# Tuning a nanobody against a bacterial AbiEii/AbiGii family protein

The target was a bacterial protein of the AbiEii/AbiGii nucleotidyl transferase toxin family, or possibly one domain of it. The nanobody's site spanned helices and loops, with a mix of hydrophobic and charged side chains.

Target sequence: MVKGLDIFYEYFSEYSDQYVLIGGSACDLSFSDHDENFRATKDLDMVLIVEAQTKEFAQRFWEFIRKGKYRNRARSNGKPQFYRFDKPEEIGFPEMIELFSRSKWEMPSETVLTPIHIDDSVSSLSAILLDDAYYELLLKERDLIKGISVLKPSALIAFKVKAWLDLQQKQAQGIHVDSRDIKKHRNDILRIASLMPLAPCNLPGKIRNDMENFLQKLKITKEELNNLHLEVIQEDDVIKLLKGTFGL

Starting nanobody: DVQLVESGGGLVQPGGSLRLSCAASGFTSSIAYQGWFRQAPGKEREFIGSINIQLGFTFYAVSEKGRFTISRDNSKNTLYLQMNSLRPEDTAVYYCAAGRALVPTLPYPYWGQGTLVTVSS

Computed backbone of the complex, before any changes:
């Protein structure tokens, strides 16, 4: 279980329609059981959906950050807006919170923020959240688990597929891309597909095409599966499961 | 409560066939997979394969080479294992299990009592 989810619930239980939790914390929360082998994650990755943004929710969020006494408070000036808060001094708070917003986010005037360098994974997620088709999928495929709004695992896979394709395209265009980020997205897809229940998920045409492109390009060796602790399955098993999940 | 009851084990000659059944009840929405495992005397429990309950797709351990077929009758909530061309090394207690994950890297929380299969002339 990701550290600080109980406190997060206390602050945001009445605002579940204004955010969606995604990333490793969303996967962990989707099961009520302990996930000992999913992926060692200590951080809360949060994507804030500003579908019904209110002053009340924004004030509640900044109250949470102040109460946690996060020492590092960083912002990117790009679109969408991206914030990172980590190193909380208050016990029981999440170790890291990342927030994305398509809309301009109101800041308290006394908040000190430092600029942050955006890596490839953050850049990819930012671009995906600006795509209307993917944003609509995010809103449609969210779930409420223990009072916390989370992205369903099937849709999270679709997001990671898009991130993977974008990095592949940049690399093909001669733009420098850290190959570890490309493998990370593929590996996350494999772990989510293998370790989480996947409900059937209908993908709109653009996203469906992205998924088909990924499946055509997916290559994974037996050794790579063994390194992920998935040695009992084959590449074709994952492809078959994803095709079935998305009706391909 | 989740219950899994295996049946169909017994003595069979080498080269023979046997069909195991696992009657299930009490599944919750968190259960996405049913699977077959076996444990030979003095060995660790071994994954044979699983089926995704909602999608009906079967998955087999890499070591499994096509002698066994997993199927499920959703109307009877019953999992089956069809075993063909049986060999003495297939002698084991066979277990039905249920859980959320495709592979046994996460422990399945629900297990049957097992049914013994003995392959001997």
């Amino acid at each position: 279980m990701v550290k600080g989810l109980d406190i997060f619930y206390e602050y945001f239980s009445e605002y579940s329609d204004q955010y969606v939790l995604i990333g490793g914390s969303a996967c962990d929360l989707s099961f009520s059981d302990h996930d000992e082998n999913f992926r060692a994650t200590k951080d809360l990755d949060m994507v804030l959906i500003v579908e019904a943004q209110t002053k009340e929710f924004a004030q509640r969020f900044w109250e949470f950050i102040r109460k946690g006494k996060y020492r590092n408070r960083a912002r990117s000036n790009g679109k969408p807006q991206f914030y990172r808060f980590d190193k909380p001094e208050e016990i029981g708070f999440p170790e890291m919170i990342e927030l994305f917003s398509r809309s301009k986010w109101e800041m308290p005037s006394e908040t000190v923020l430092t600029p942050i360098h955006i890596d490839d994974s953050v850049s990819s997620l930012s671009a995906i959240l600006l795509d209307d088709a993917y944003y609509e999928l995010l809103l449609k495929e969210r779930d409420l688990i223990k009072g916390i709004s989370v992205l369903k695992p099937s849709a999270l896979i679709a997001f990671k597929v898009k991130a993977w394709l974008d990095l592949q395209q940049k690399q093909a265009q001669g733009i420098h891309v850290d190959s570890r980020d490309i493998k990370k997205h593929r590996n996350d897809i494999l772990r989510i597909a293998s370790l989480m229940p996947l409900a059937p998920c209908n993908l709109p045409g653009k996203i469906r095409n992205d998924m088909e492109n990924f499946l055509q390009k997916l290559k994974i060796t037996k050794e790579e599966l063994n390194n992920l602790h998935l040695e009992v399955i084959q590449e074709d098993d994952v492809i078959k499961l994803l095709k079935g999940t998305f009706g391909l | 409560d989740v219950q899994l009851v295996e049946s169909g084990g017994g003595l069979v000659q080498p080269g023979g066939s046997l069909r195991l059944s696992c009657a299930a009840s009490g599944f919750t929405s968190s259960i996405a997979y049913q699977g077959w495992f076996r444990q030979a005397p003095g060995k660790e429990r071994e994954f044979i394969g699983s089926i995704n309950i909602q999608l009906g797709f079967t998955f087999y351990a890499v070591s499994e080479k096509g002698r066994f077929t997993i199927s499920r009758d959703n109307s009877k909530n019953t999992l089956y294992l069809q075993m063909n061309s049986l060999r003495p090394e297939d002698t084991a207690v066979y277990y039905c299990a249920a859980g959320r994950a495709l592979v046994p890297t996460l422990p399945y929380p629900y297990w049957g009592q097992g049914t013994l299969v003995t392959v001997s002339s």

All structures and outcomes here were computed, not measured. Each trial mutated the working design, meaning the best variant so far. Residues are numbered sequentially along each chain, not by an antibody scheme, and CDR1 to CDR3 are the nanobody's binding loops.

## 1. Position 32

The opening trial put tyrosine in place of Ala32, a CDR1 residue that rested against the target's Pro197. This was predicted to improve binding, and the variant became the working design.

Tyr32 kept the proline contact and reached the target's Leu198 and Ala199, probably because a broad ring covers more of that loop than a methyl group can. CDR3 also gained contacts along the target's Ser194 to Met196, while losing one with His229.

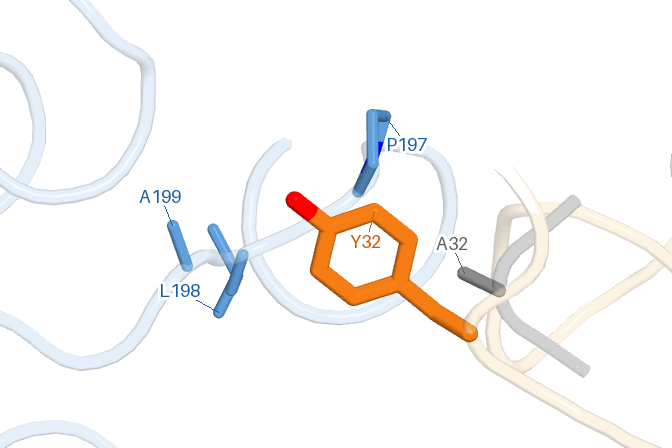
Tyrosine (orange) in place of Ala32 (gray), with the target's Pro197, Leu198 and Ala199 in blue. Dashes in these pictures mark polar contacts in a single prediction; a bond that most other predictions lack is treated as absent in the text.

## 2. Positions 54 and 101

Next came glutamate in place of Gln54 in CDR2 and arginine in place of Ala101 in CDR3. The glutamine had touched the target's Pro200, and the alanine its Leu195 and Met196. The pair was predicted to impair binding severely and was dropped.

No reliable pose emerged. Charged groups may have suited these nonpolar neighbors poorly, but the two effects could not be separated.

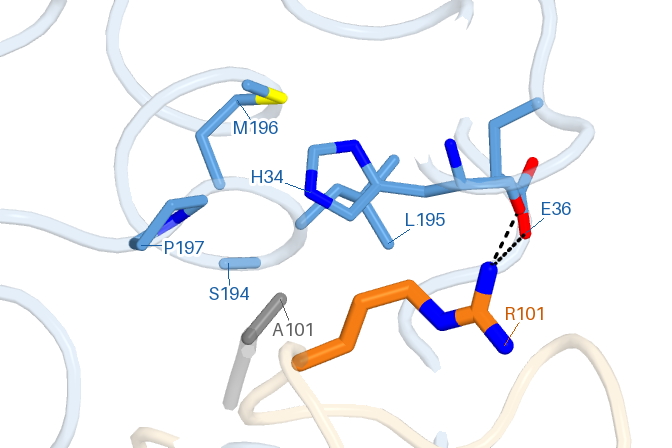
Arginine in place of Ala101, with target residues including Glu36, Leu195 and Met196.

## 3. Position 103

This trial tested phenylalanine in place of Val103. The CDR3 valine had formed a backbone hydrogen bond with the target's Ser194 and nestled among Leu195, Leu230, Val232 and Ile233. Binding was predicted to diminish sharply, so valine stayed.

Phe103 touched only the target's Val232 and Ile233, and the neighboring binder residue, Leu102, also lost its backbone bond to Ser194. The ring was probably too bulky to let the loop lie close.

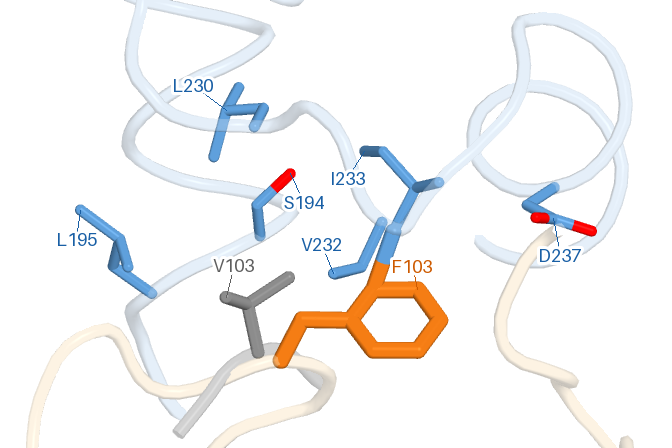
Phenylalanine in place of Val103, with target residues including Ser194, Val232 and Ile233.

## 4. Positions 57, 103 and 109

Three mutations came together: leucine in place of Phe57, isoleucine in place of Val103 and aspartate in place of Pro109. Phe57, in CDR2, had lain against the target's Lys240 and Gly244. Val103 held the contacts just described, while Pro109, in CDR3, had no steady partner. The combination was predicted to boost binding, and all three were carried forward.

Leu57 touched only the target's Lys240, and Ile103 only Val232 and Ile233. Asp109 made no lasting contact. This thinner set of contacts did not explain the gain.

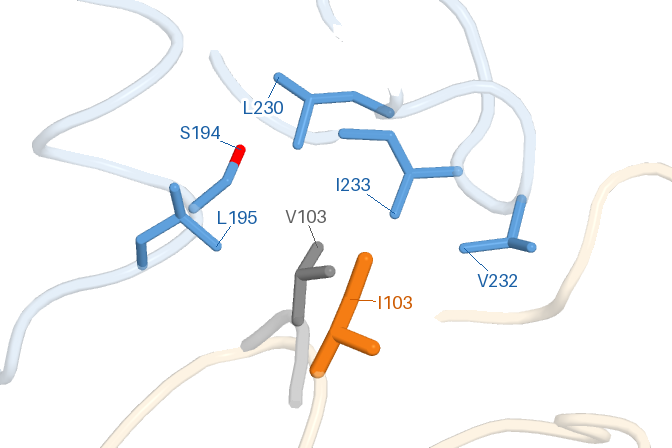
Isoleucine in place of Val103, with the target's Ser194, Leu195, Leu230, Val232 and Ile233.

## 5. Positions 32, 57 and 100

This variant had valine in place of Tyr32, phenylalanine in place of Leu57 and phenylalanine in place of Arg100. On the target, the tyrosine had covered Pro197 to Ala199, the leucine had met Lys240, and the CDR3 arginine had touched Pro197. Predicted to impair binding greatly, the set was discarded.

The nanobody could not be placed with confidence. Earlier designs had accommodated Phe57, so the changes around the target's Pro197 seemed the likelier cause.

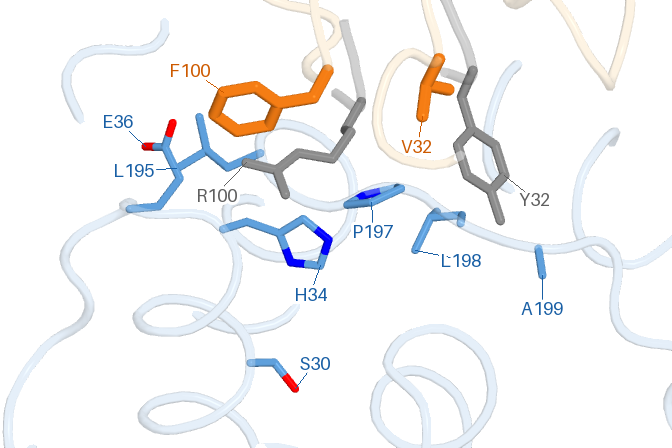
Phenylalanine in place of Arg100 and valine in place of Tyr32, with target residues including His34 and Pro197 to Ala199.

## 6. Position 59

Threonine went in place of Phe59, whose ring extended from CDR2 to the target's Asp237, Lys240 and Leu241. The mutation was predicted to diminish binding drastically and was not kept.

Thr59 touched the target's Ile233 and Asp237 but no longer Lys240 or Leu241. Backbone hydrogen bonds from the binder's Thr58 to Lys240 and from its Tyr60 to Gln234 also vanished. The ring probably both covered the helix and steadied the surrounding binder strand.

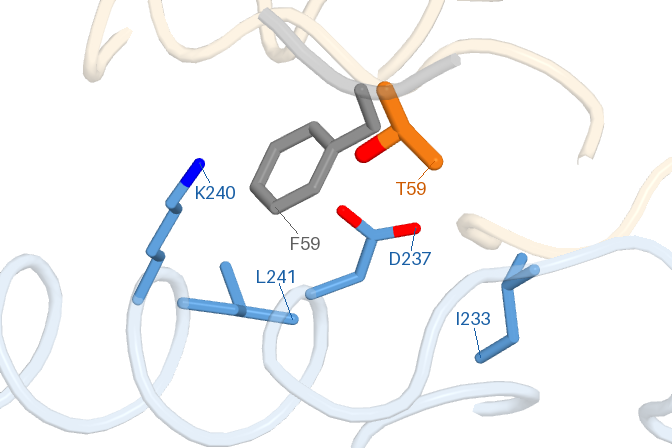
Threonine in place of Phe59, with the target's Ile233, Asp237, Lys240 and Leu241.

## 7. Positions 32, 59 and 101

Here the mutations were leucine in place of Tyr32, arginine in place of Phe59 and serine in place of Ala101. The old residues had contacted, respectively, the target's Pro197 loop, its Lys240 helix, and Leu195 and Met196. Together they were predicted to impair binding heavily, leaving the working design unchanged.

There was no dependable pose to inspect. Removing both aromatic rings while adding polar groups plausibly cost hydrophobic packing, though no single mutation could be blamed.

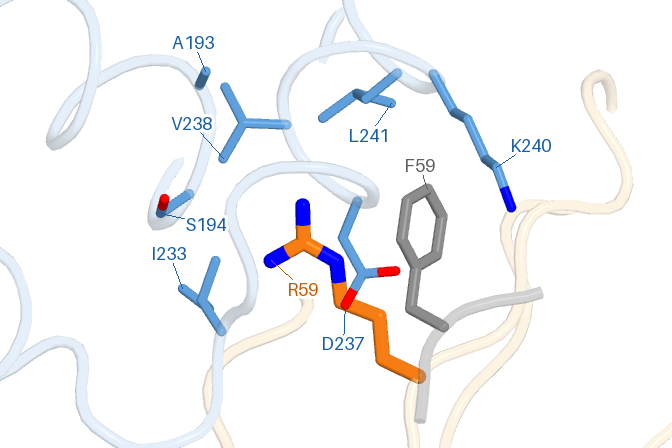
Arginine in place of Phe59, with target residues including Asp237, Lys240 and Leu241.

## 8. Positions 55 and 100

Glycine in place of Leu55 was paired with lysine in place of Arg100. The CDR2 leucine had leaned on the target's Gly244, and the arginine on Pro197. Predicted binding diminished steeply, and neither mutation was retained.

The pose was uncertain. Glycine removes a side chain and loosens the backbone, while lysine keeps arginine's charge but lacks its flat, hydrogen-bonding tip. Either could have mattered.

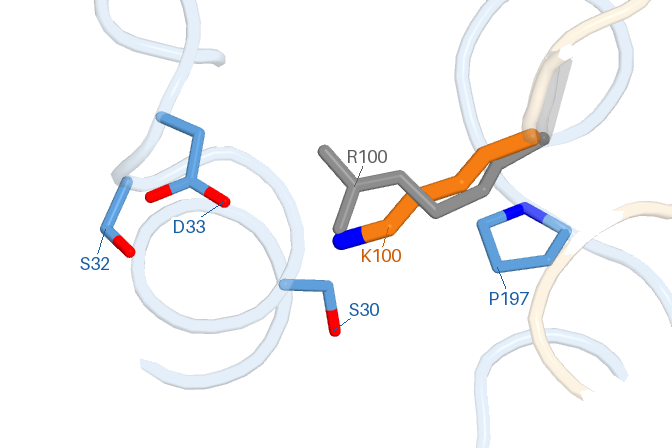
Lysine in place of Arg100, with the target's Ser30, Ser32, Asp33 and Pro197.

## 9. Positions 32, 55 and 58

This trial introduced asparagine in place of Tyr32, tyrosine in place of Leu55 and isoleucine in place of Thr58. Their target partners had been the Pro197 loop, Gly244 and, through a backbone hydrogen bond, Lys240. The mutations were predicted to impair binding severely and were set aside.

Without a trustworthy pose, the cause stayed open. Asparagine may have covered too little of the loop, or tyrosine may have crowded the helix at the target's Gly244.

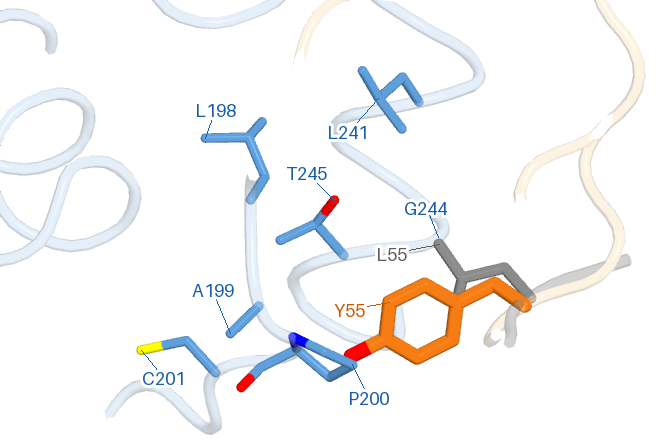
Tyrosine in place of Leu55, laid onto the earlier design's pose, with target residues including Pro200, Gly244 and Thr245.

## 10. Position 54

Phenylalanine was tried in place of Gln54, which had touched the target's Pro200. Predicted binding was essentially unchanged, and the working design kept glutamine.

Phe54 found no steady partner, suggesting that the Pro200 contact contributed little.

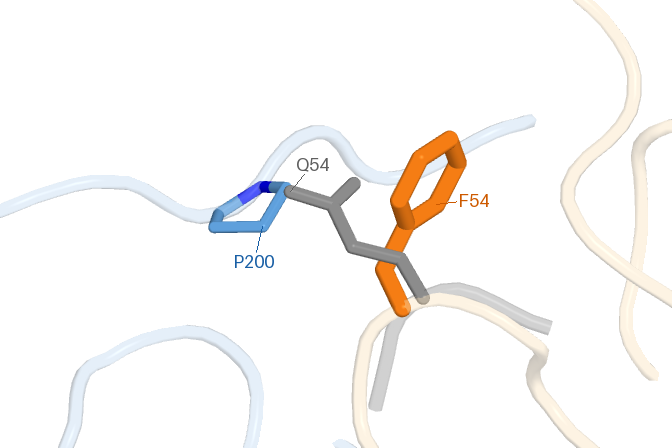
Phenylalanine in place of Gln54, with the target's Pro200.

## 11. Position 33

Methionine went in place of Tyr33, a CDR1 residue that only grazed the target's Leu241. This was predicted to diminish binding greatly, so tyrosine remained.

Met33 made no stable contact, and the nanobody shifted. CDR2 gained some packing, but the framework residues Phe47, Tyr60 and Val62 lost interactions with the target's Val232 and Gln234. Tyr33 may have supported the shape of the binding surface despite hardly touching the target.

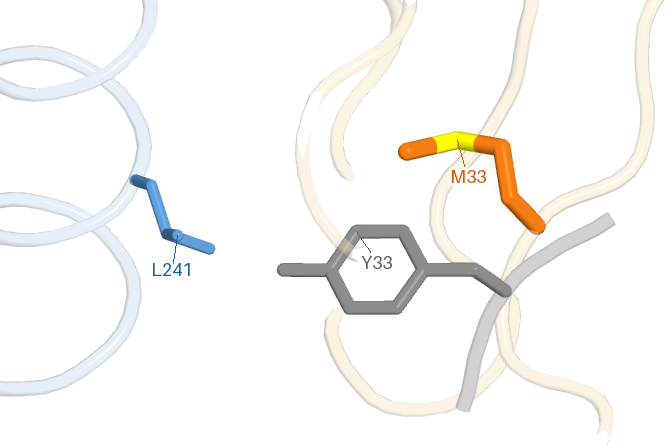
Methionine in place of Tyr33, with the target's Leu241.

## 12. Position 101

Arginine in place of Ala101 returned, this time alone. The alanine had sat against the target's Leu195 and Met196. The mutation was predicted to impair binding and was left behind.

Arg101 formed a salt bridge with the target's Glu36 and kept Leu195, but lost Met196. The binder's Arg100 gained contact with His34, while its Tyr32 lost Leu198 and Ala199. Accommodating the long side chain apparently cost more than the new interactions repaid.

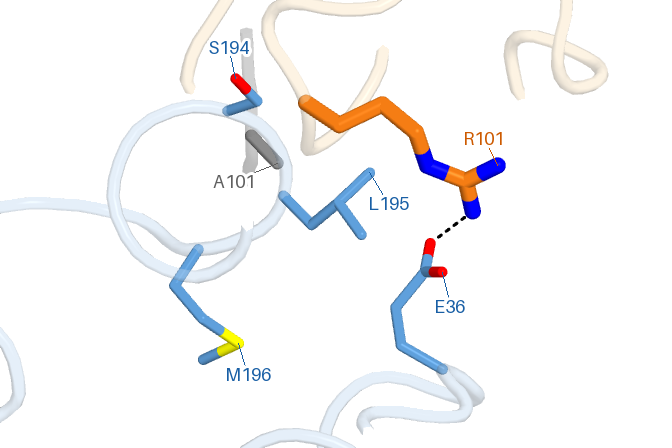
Arginine in place of Ala101, with the target's Glu36, Ser194, Leu195 and Met196.

## 13. Positions 103 and 107

CDR3 received valine in place of Ile103 and glycine in place of Pro107. The isoleucine had touched the target's Val232 and Ile233, whereas the proline had no consistent contact. The pair was predicted to improve binding and entered the working design.

Val103 regained its backbone bond with the target's Ser194 and its contact with Leu195. The binder's Arg100 hydrogen-bonded to His34 and its Leu102 reached Leu241, although its Val62 lost a backbone bond to Val232. Gly107 had no steady partner. The smaller valine, a more flexible loop or both may have let CDR3 settle closer.

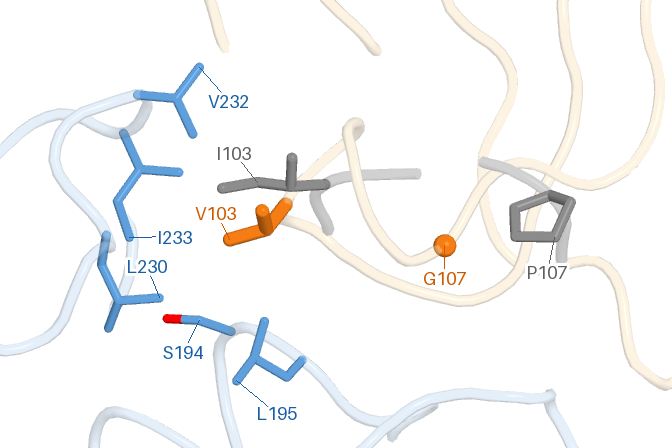
Valine in place of Ile103 and glycine in place of Pro107, with target residues including Ser194, Leu195 and Val232.

## 14. Positions 59, 100 and 102

Tyrosine was put in place of each of Phe59, Arg100 and Leu102. On the target, the phenylalanine had contacted Asp237, Lys240 and Leu241; the arginine, His34 and Pro197; and the leucine, Ser194, Ile233 and Leu241. Binding was predicted to diminish sharply, and the variant was dropped.

Tyr102 added a hydrogen bond to the target's Asp237, but Tyr59 lost Leu241 and Tyr100 lacked the hydrogen bond to His34. Crowding or partly buried hydroxyl groups may have outweighed the gain.

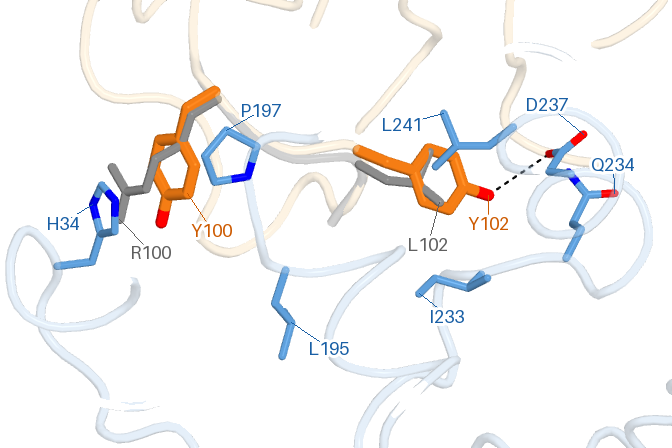
Tyrosines in place of Leu102 and Arg100, with target residues including His34, Pro197, Asp237 and Leu241.

## What this target wants from a binder

The best design came from trial 13 and was predicted to bind far better than the start. It differed from the start by Tyr32, Leu57, Gly107 and Asp109, of which only Tyr32 was tested alone.

Final nanobody: DVQLVESGGGLVQPGGSLRLSCAASGFTSSIYYQGWFRQAPGKEREFIGSINIQLGLTFYAVSEKGRFTISRDNSKNTLYLQMNSLRPEDTAVYYCAAGRALVPTLGYDYWGQGTLVTVSS

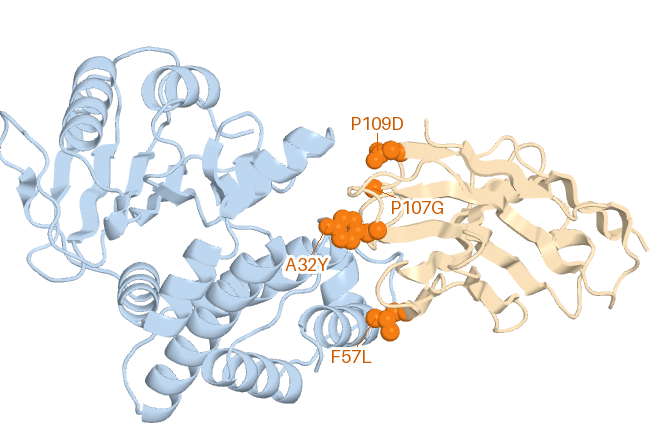
The final complex, with the target pale blue, the binder pale orange and side chains that differ from the start as orange spheres.

The predictions favored aromatic rings at two binder positions: Tyr32 across the target's Pro197 to Ala199, and Phe59 against the helix bearing Lys240 and Leu241. In CDR3 they favored a small Ala101 followed by aliphatic Leu102 and Val103, both backbone-bonded to the target's Ser194. Tyr33 seemed to give indirect support. The case for keeping Leu55 and Arg100 was less certain, since they changed only alongside other residues, and position 54 tolerated phenylalanine.

The predictions disfavored a large ring at 103, a small polar residue at 59, methionine at 33 and arginine at 101. In these variants, a new salt bridge or hydrogen bond was no guarantee of a predicted gain when existing packing suffered.